User: The target is a DUF2384 domain-containing protein from Verrucomicrobiales, possibly just one domain of it, and the binder is a 75-residue minibinder.

Target sequence: MNKVREGLSFDEFHAMQEIPGVTEEKMGALLGMSRATLHRRKNTGFLDRAESDRLVRYARVFRTVRDFHRNQETAARWLNSPEMAFNYENPLDYADTEIGAREVEALIWRIENGVPN

Starting binder: FKELVKKGAKTPEGKIAKKVYEALHKKLQKILKILKKLYKEGKITEDEYQEYRRKVNWAKYQLWKIYMELLAAFA

Computed backbone of the complex, before any changes:
């Protein structure tokens, strides 16, 4: 039996970490990892299923934001800045739930189509 | 926040801010029309048109936010 992991690779974790420009510890926390869990995932090289599902959600949001801004630094700055539409929470933190993530995407789509709110 | 915005909109300062907002919004809409004309005339590429359009739409959103915050402050 091979040791196939059902989850995403830790390389994919690092790729997504770069878009919002956050520390490894912050990205791990966004995926629901304790510091101990993060250490284990680094050693195994793979995320578990729940962590992978959350990473896919963040990847969707981060790519939407980056694609709109056409600049990764600008996207990261916005993701980490208070946003009025999210009651002055950072969009990154607001995307902590599926509903919040969809609202972040929806805001970008409204802006892209020239509808300020 | 929404209640503060409603209250601020009724103040004399809020009514002035509305007129300024509307004027700036109209100018941004005019820029979008100019960009579309330049694209149709072949003076900018589709990629350039979409990039500038995104920037103007971003500015429209920032203007809207500033207007909302001013109204809340006038409350």
């Amino acid at each position: 039996m091979n040791k196939v992991r059902e989850g995403l690779s830790f390389d994919e974790f690092h790729a997504m970490q770069e878009i919002p420009g956050v520390t490894e510890e912050k990205m791990g926390a966004l995926l629901g990892m304790s510091r101990a869990t993060l250490h284990r995932r680094k050693n195994t090289g793979f995320l578990d299923r729940a962590e992978s599902d959350r990473l896919v959600r963040y990847a969707r949001v981060f790519r939407t934001v980056r694609d709109f801004h056409r600049n990764q630094e600008t996207a990261a700055r916005w993701l980490n800045s208070p946003e009025m539409a999210f009651n002055y929470e950072n969009p990154l933190d607001y995307a902590d739930t599926e509903i919040g993530a969809r609202e972040v995407e929806a805001l970008i789509w409204r802006i892209e189509n020239g509808v300020p709110n | 926040f929404k209640e503060l915005v409603k209250k601020g909109a009724k103040t004399p300062e809020g009514k002035i801010a509305k007129k300024v907002y509307e004027a700036l919004h109209k100018k941004l809409q005019k820029i979008l029309k100019i960009l579309k004309k330049l694209y149709k005339e072949g003076k900018i590429t589709e990629d350039e048109y979409q990039e500038y359009r995104r920037k103007v739409n971003w500015a429209k959103y920032q203007l809207w936010k500033i207007y909302m915050e001013l109204l809340a402050a006038f409350a």

What does the site look like?

Reply: The target's helices supply a hydrophobic patch that includes F68, W78, L107 and I111, along with H69 and the acidic E112. Its loops add R70, E83, M84, Y88, G114 and P116. The binder meets this surface mainly with its third helix. The structures and all effects on binding are computed, not measured.

User: Call the best design so far the parent sequence. How should the W58H mutant rank against it?

Reply: Far below, by prediction. W58, on the binder's third helix, rests against the target's F68, H69, W78 and I111. With histidine, no reliable bound arrangement emerges. The smaller, more polar ring probably cannot fill this largely hydrophobic patch.

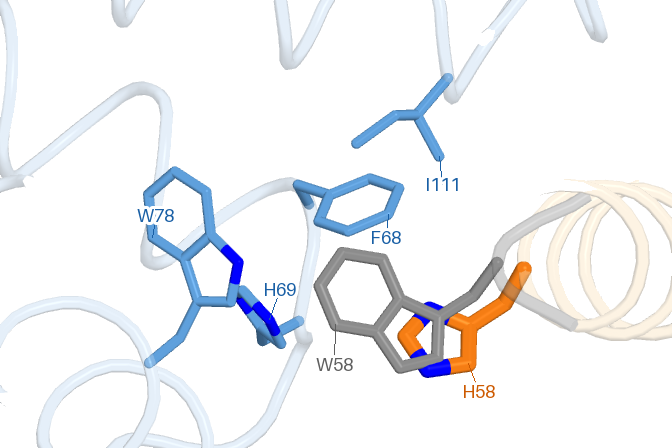
W58H beside the target's F68, H69, W78 and I111, with the old side chain gray, the new one orange and target residues blue. Only one of the repeated predictions is pictured each time, with dashes for its possible hydrogen bonds; the text follows the consensus of the predictions, so the two can differ.

User: Would E51H compromise the binder's hold on the target?

Reply: Unlikely; the hold is predicted to tighten, and this mutant becomes the parent sequence. Position 51 is on the third helix, but neither glutamate nor histidine touches the target consistently, so the contacts do not explain the gain.

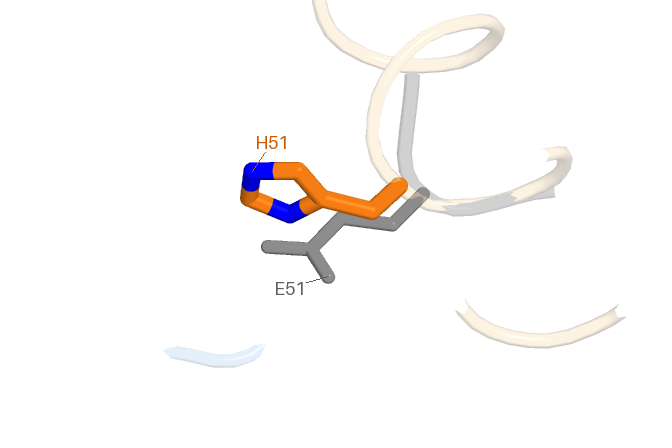
E51H, with no target residue near enough to be drawn.

User: Does F1L reduce binding?

Reply: No, predicted binding holds, and the parent sequence stays as it is. In the loop at the binder's N-terminus, phenylalanine and leucine both lean on the target's M84. That hydrophobic contact apparently needs no aromatic ring.

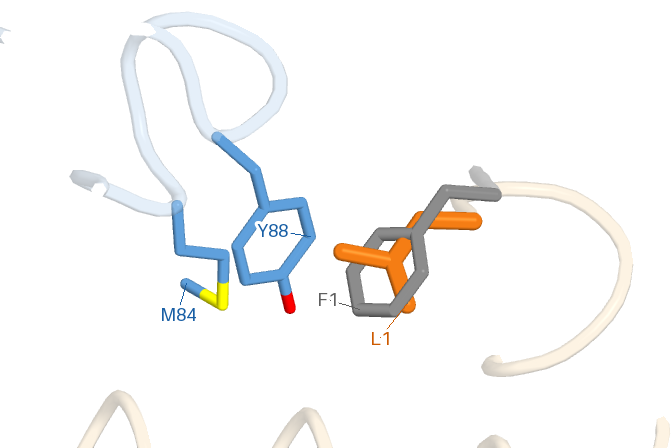
F1L with the target's M84 and Y88.

User: Is binding preserved in the E69I mutant?

Reply: No, it is predicted to weaken. The binder's E69, late in the third helix, hydrogen-bonds to the target's Y88. Isoleucine cannot make that bond and settles against the target's M84, which seems an inadequate trade.

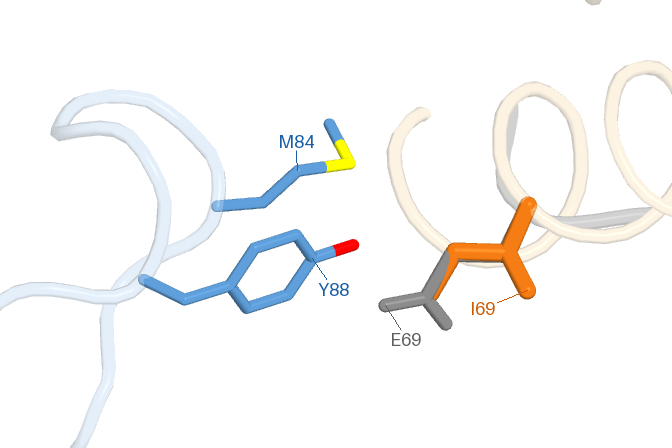
E69I with the target's M84 and Y88.

User: I'm worried Y61H might wreck binding. Should I be?

Reply: Yes, binding is predicted to worsen sharply. Y61, on the third helix, hydrogen-bonds to the target's E83 and lies against E83, L107, I111 and P116. Histidine keeps the bond and the L107 and I111 contacts, but loses the packing against E83 and P116. The binder's W64 also leaves P116, while its N57 picks up I111. The hydrogen bond seems insufficient without tyrosine's larger ring.

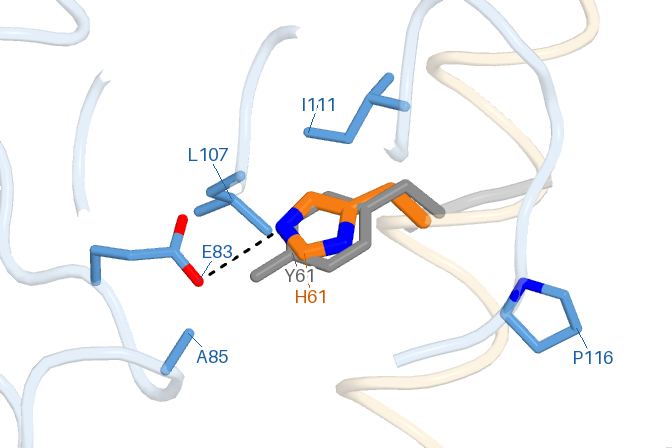
Y61H among the target's E83, A85, L107, I111 and P116.

User: Where should R54I rank against the parent sequence?

Reply: Below it, in the prediction. R54, on the same helix, lies along the target's F68 and R70. Isoleucine keeps only F68. Elsewhere, the binder's Y61 loses the target's P116 and its E69 gains M84. Removing a positive charge near R70 might sound helpful, but arginine's reach may matter more than that repulsion.

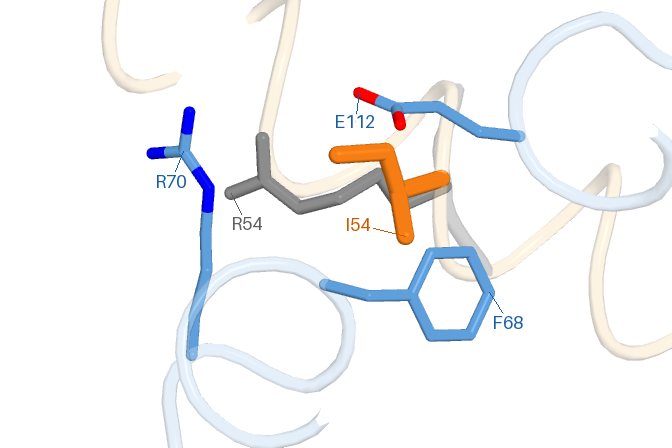
R54I with the target's F68, R70 and E112.

User: Would R54H loosen the hold?

Reply: Yes, that is the prediction. Histidine touches the target's F68 and hydrogen-bonds to its backbone, but it too loses the R70 contact. The added bond apparently does not make up for arginine's long, charged side chain.

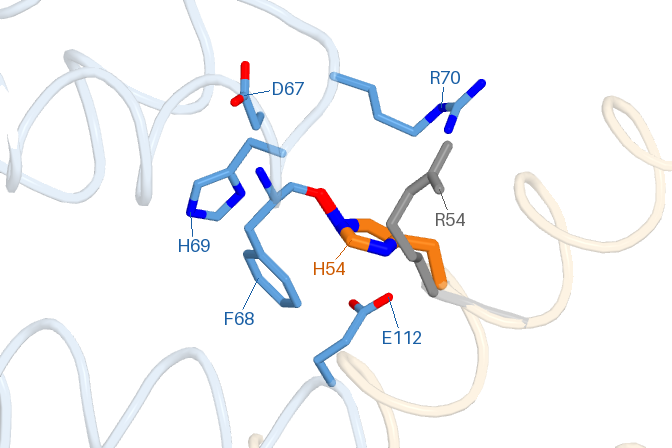
R54H with the target's D67, F68, H69, R70 and E112.

User: Does N57Q reduce binding?

Reply: No, it increases predicted binding, and the mutation joins the parent sequence. N57, on the third helix, hydrogen-bonds to the backbone of the target's E112 and touches G114. Glutamine, one carbon longer, keeps the bond and lies against I111 and E112 instead.

The neighbours adjust too. The binder's D47 and R53 form salt bridges with the target's R70 and E112, respectively, and its H51 replaces R54 against R70. Its K60 loses a hydrogen bond to the G114 backbone. The gain may reflect this wider resettling as well as glutamine's own fit.

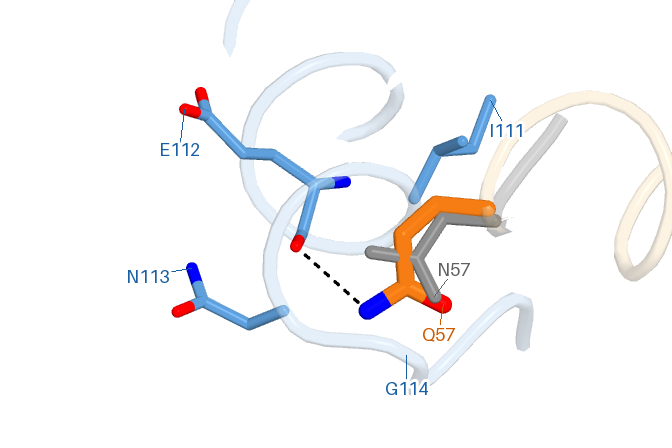
N57Q with the target's I111, E112, N113 and G114.

User: Is binding preserved with Y61K?

Reply: No, the predicted loss is large. Tyrosine bonds to the target's E83 while covering L107 and I111, whereas the lysine mutant finds no dependable placement. Lysine could in principle pair with E83, but a thin, charged chain is probably a poor substitute for a ring on that hydrophobic surface.

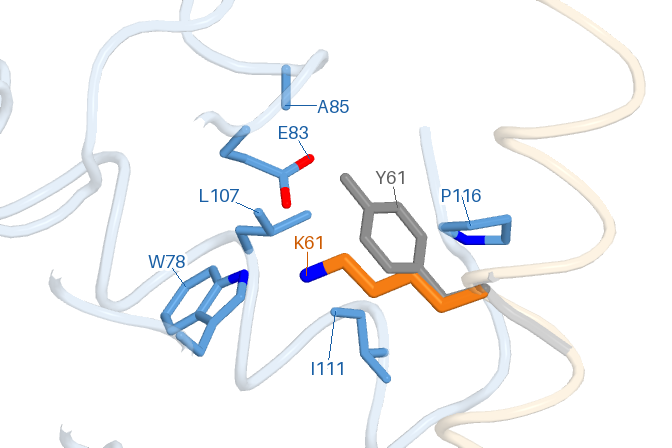
Y61K, laid onto the earlier design's pose, with the target's W78, E83, A85, L107, I111 and P116.

User: Should I worry that R54F might wreck binding?

Reply: Yes, it is predicted to be much worse. In the current parent sequence, R54 touches the target's F68 and forms a salt bridge with E112. Phenylalanine contacts F68 and H69 but gives up E112. The binder's R53 loses its own bridge to E112, and its Q50 replaces H51 against the target's R70. Losing both bridges plausibly outweighs the new aromatic packing.

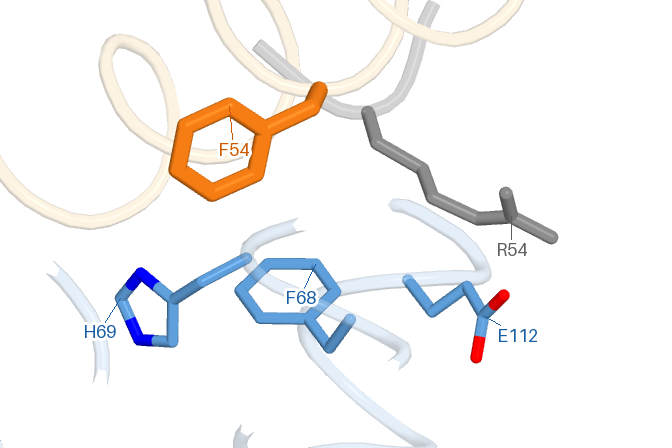
R54F with the target's F68, H69 and E112.

User: How should H51V rank against the parent sequence?

Reply: Level with it in predicted binding, so histidine stays. H51 now rests on the target's R70, which valine only grazes. That contact seems to contribute little.

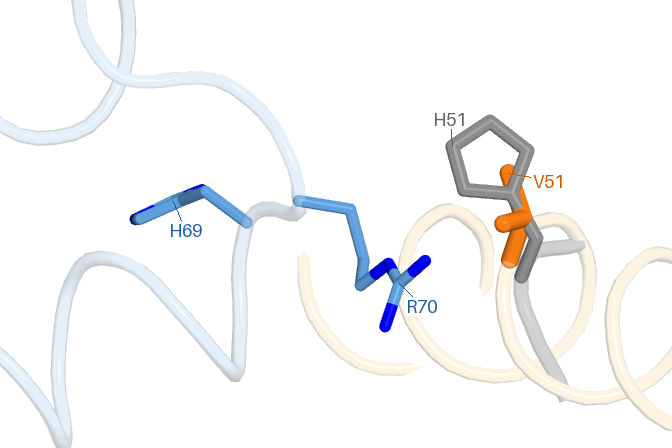
H51V with the target's H69 and R70.

User: Would M68L compromise the hold?

Reply: Unlikely; the predicted hold is about the same, and the mutation is not kept. The binder's M68, late in the third helix, sits against the target's M84. Leucine does likewise, and the binder's E69 also comes to touch M84. Either hydrophobic side chain appears to serve.

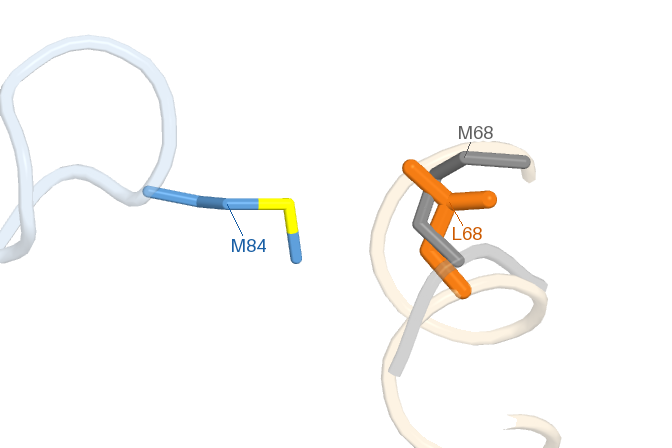
M68L with the target's M84.

User: Does R53F reduce binding?

Reply: Yes, by prediction it does. R53, on the third helix, holds the target's E112 through both a salt bridge and a hydrogen bond to its backbone. Phenylalanine merely brushes it. The binder's R54 gains a bond to the target's D67 backbone, and its E69 reaches M84, but these apparently cannot replace the charge pairing.

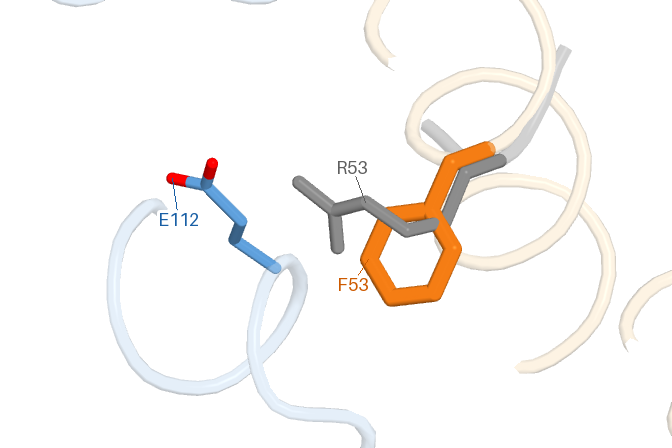
R53F with the target's E112.

User: Is binding preserved in the D47W mutant?

Reply: It is predicted to be preserved and improved, making this the new parent sequence. D47, early in the third helix, forms a salt bridge with the target's R70 and also bonds to it through the binder's backbone. Tryptophan keeps the backbone bond and trades the bridge for packing against R70, while the binder's H51 eases away. A broad aromatic ring often pairs well with arginine, and here that may be worth more than the salt bridge.

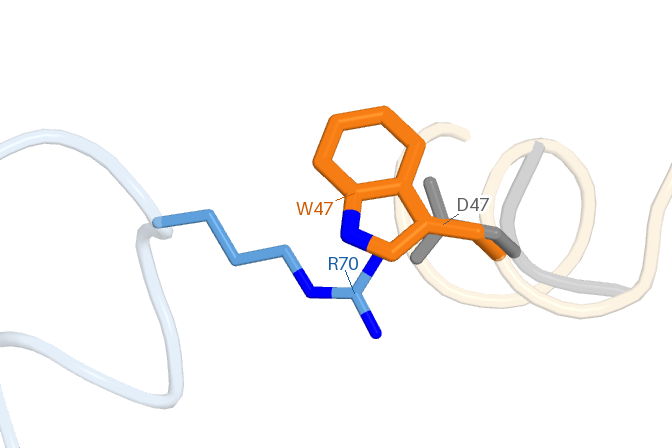
D47W with the target's R70.

User: I'm worried about Y61M. Should I be?

Reply: Yes, predicted binding falls steeply. The binder adopts a different pose, with methionine against the target's F68, H69, W78 and I111, the patch W58 occupies in the parent sequence. Tyrosine's contacts with E83 and L107 are gone. Hydrophobic character alone seems unable to keep the helix in place.

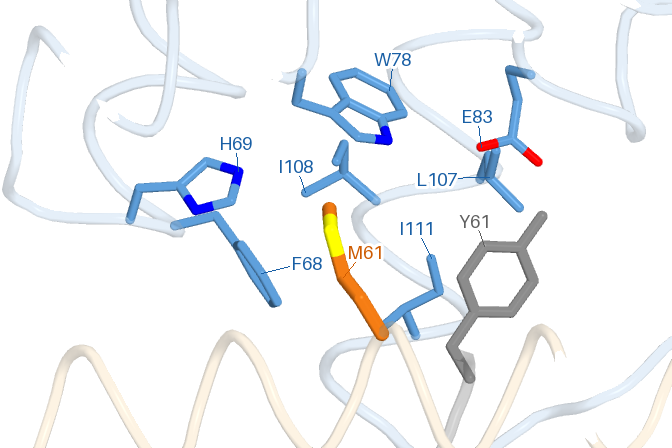
Y61M with the target's F68, H69, W78, E83, L107, I108 and I111.

User: Where should H51E rank against the parent sequence?

Reply: Below it, according to the prediction. Histidine only skims the target's H69 and R70, and glutamate only skims R70. This matches the earlier gain from removing glutamate here, but the contacts still give no reason, especially since a nearby arginine might be expected to welcome an acid.

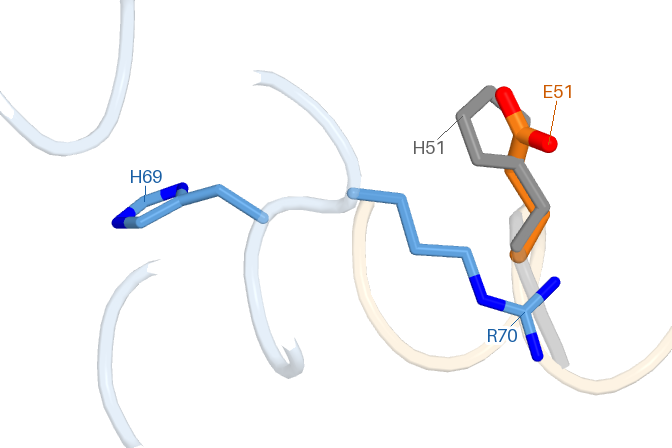
H51E with the target's H69 and R70.

User: Would Y61V compromise the hold?

Reply: Yes, severely by prediction, and no convincing complex emerges. Valine is short and has no hydroxyl, so it presumably can neither bond to the target's E83 nor span L107 and I111 as tyrosine does.

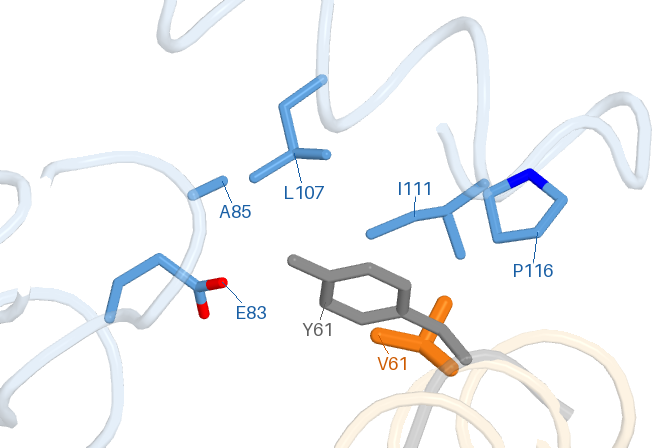
Y61V, laid onto the earlier design's pose, with the target's E83, A85, L107, I111 and P116.

User: Does H51W reduce binding?

Reply: No, predicted binding is about level, so the parent sequence keeps histidine. Tryptophan turns a glancing touch into real packing on the target's R70, while the binder's K65 loses its packing against the target's E83. With the binder's W47 already on R70, another large ring may have little to add.

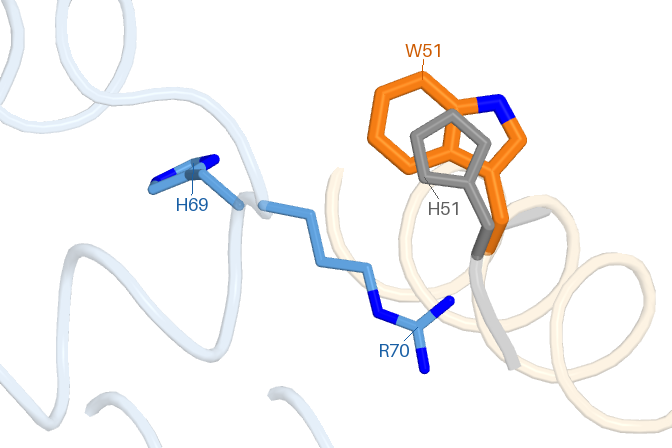
H51W with the target's H69 and R70.

User: Is binding preserved with R54E?

Reply: No, it is predicted to drop. Arginine touches the target's F68 and pairs with E112. With glutamate the pose shifts, and position 54 meets the target's N71 and T74, hydrogen-bonding to T74. The binder's W47 loses its contacts with the target's R70, and its R53 loses the bridge to E112. Repulsion from E112 may contribute, though uncharged replacements also fall short of arginine.

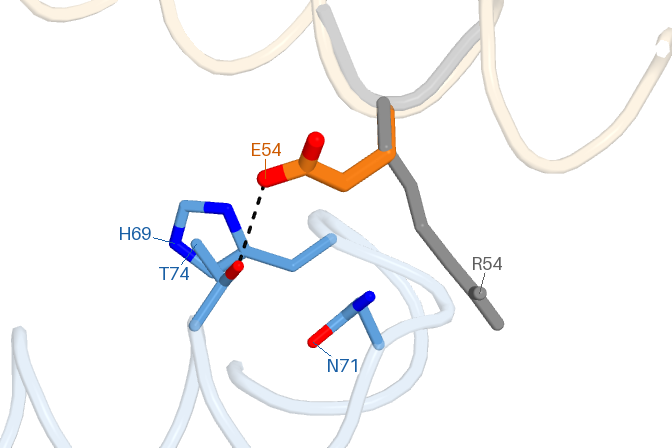
R54E, with the old binder laid onto the new pose, beside the target's H69, N71 and T74.

User: Which design comes out best overall?

Reply: The one carrying D47W, E51H and N57Q. It is predicted to bind far better than the starting binder, with a confidently modelled interface.

Final sequence: FKELVKKGAKTPEGKIAKKVYEALHKKLQKILKILKKLYKEGKITEWEYQHYRRKVQWAKYQLWKIYMELLAAFA

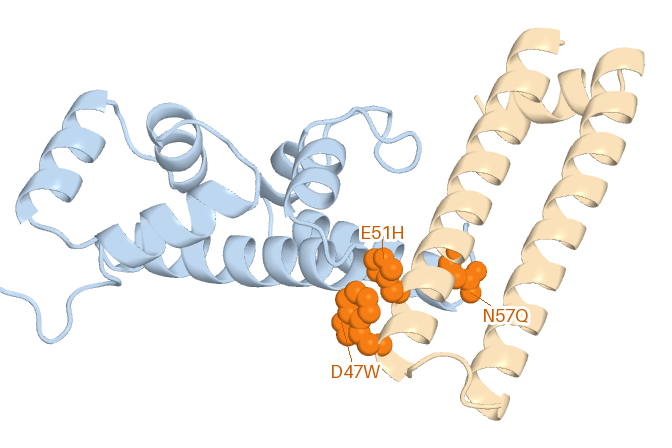
The whole final complex, with the target pale blue, the binder pale orange and the side chains that differ from the start as orange spheres.

User: So what does this target want from a binder?

Reply: The predictions favor a helix anchored by two aromatic residues. The binder's W58 covers the target's F68, H69, W78 and I111, and its Y61 spans L107 and I111 while bonding to E83. Every replacement tried at either position carries a large predicted cost.

Around the target's E112, they favor arginines at binder positions 53 and 54, which form salt bridges, and glutamine at 57, which bonds to the backbone and reaches I111. The target's R70 is better served by tryptophan than aspartate at binder position 47, and its Y88 by a hydrogen-bonding glutamate than isoleucine at 69.

There is more freedom around the target's M84, where leucine does about as well at binder position 1 or 68, and at 51, where histidine, valine and tryptophan are comparable. The changes to avoid are putting glutamate at 51, giving up either arginine and, above all, shrinking either aromatic anchor.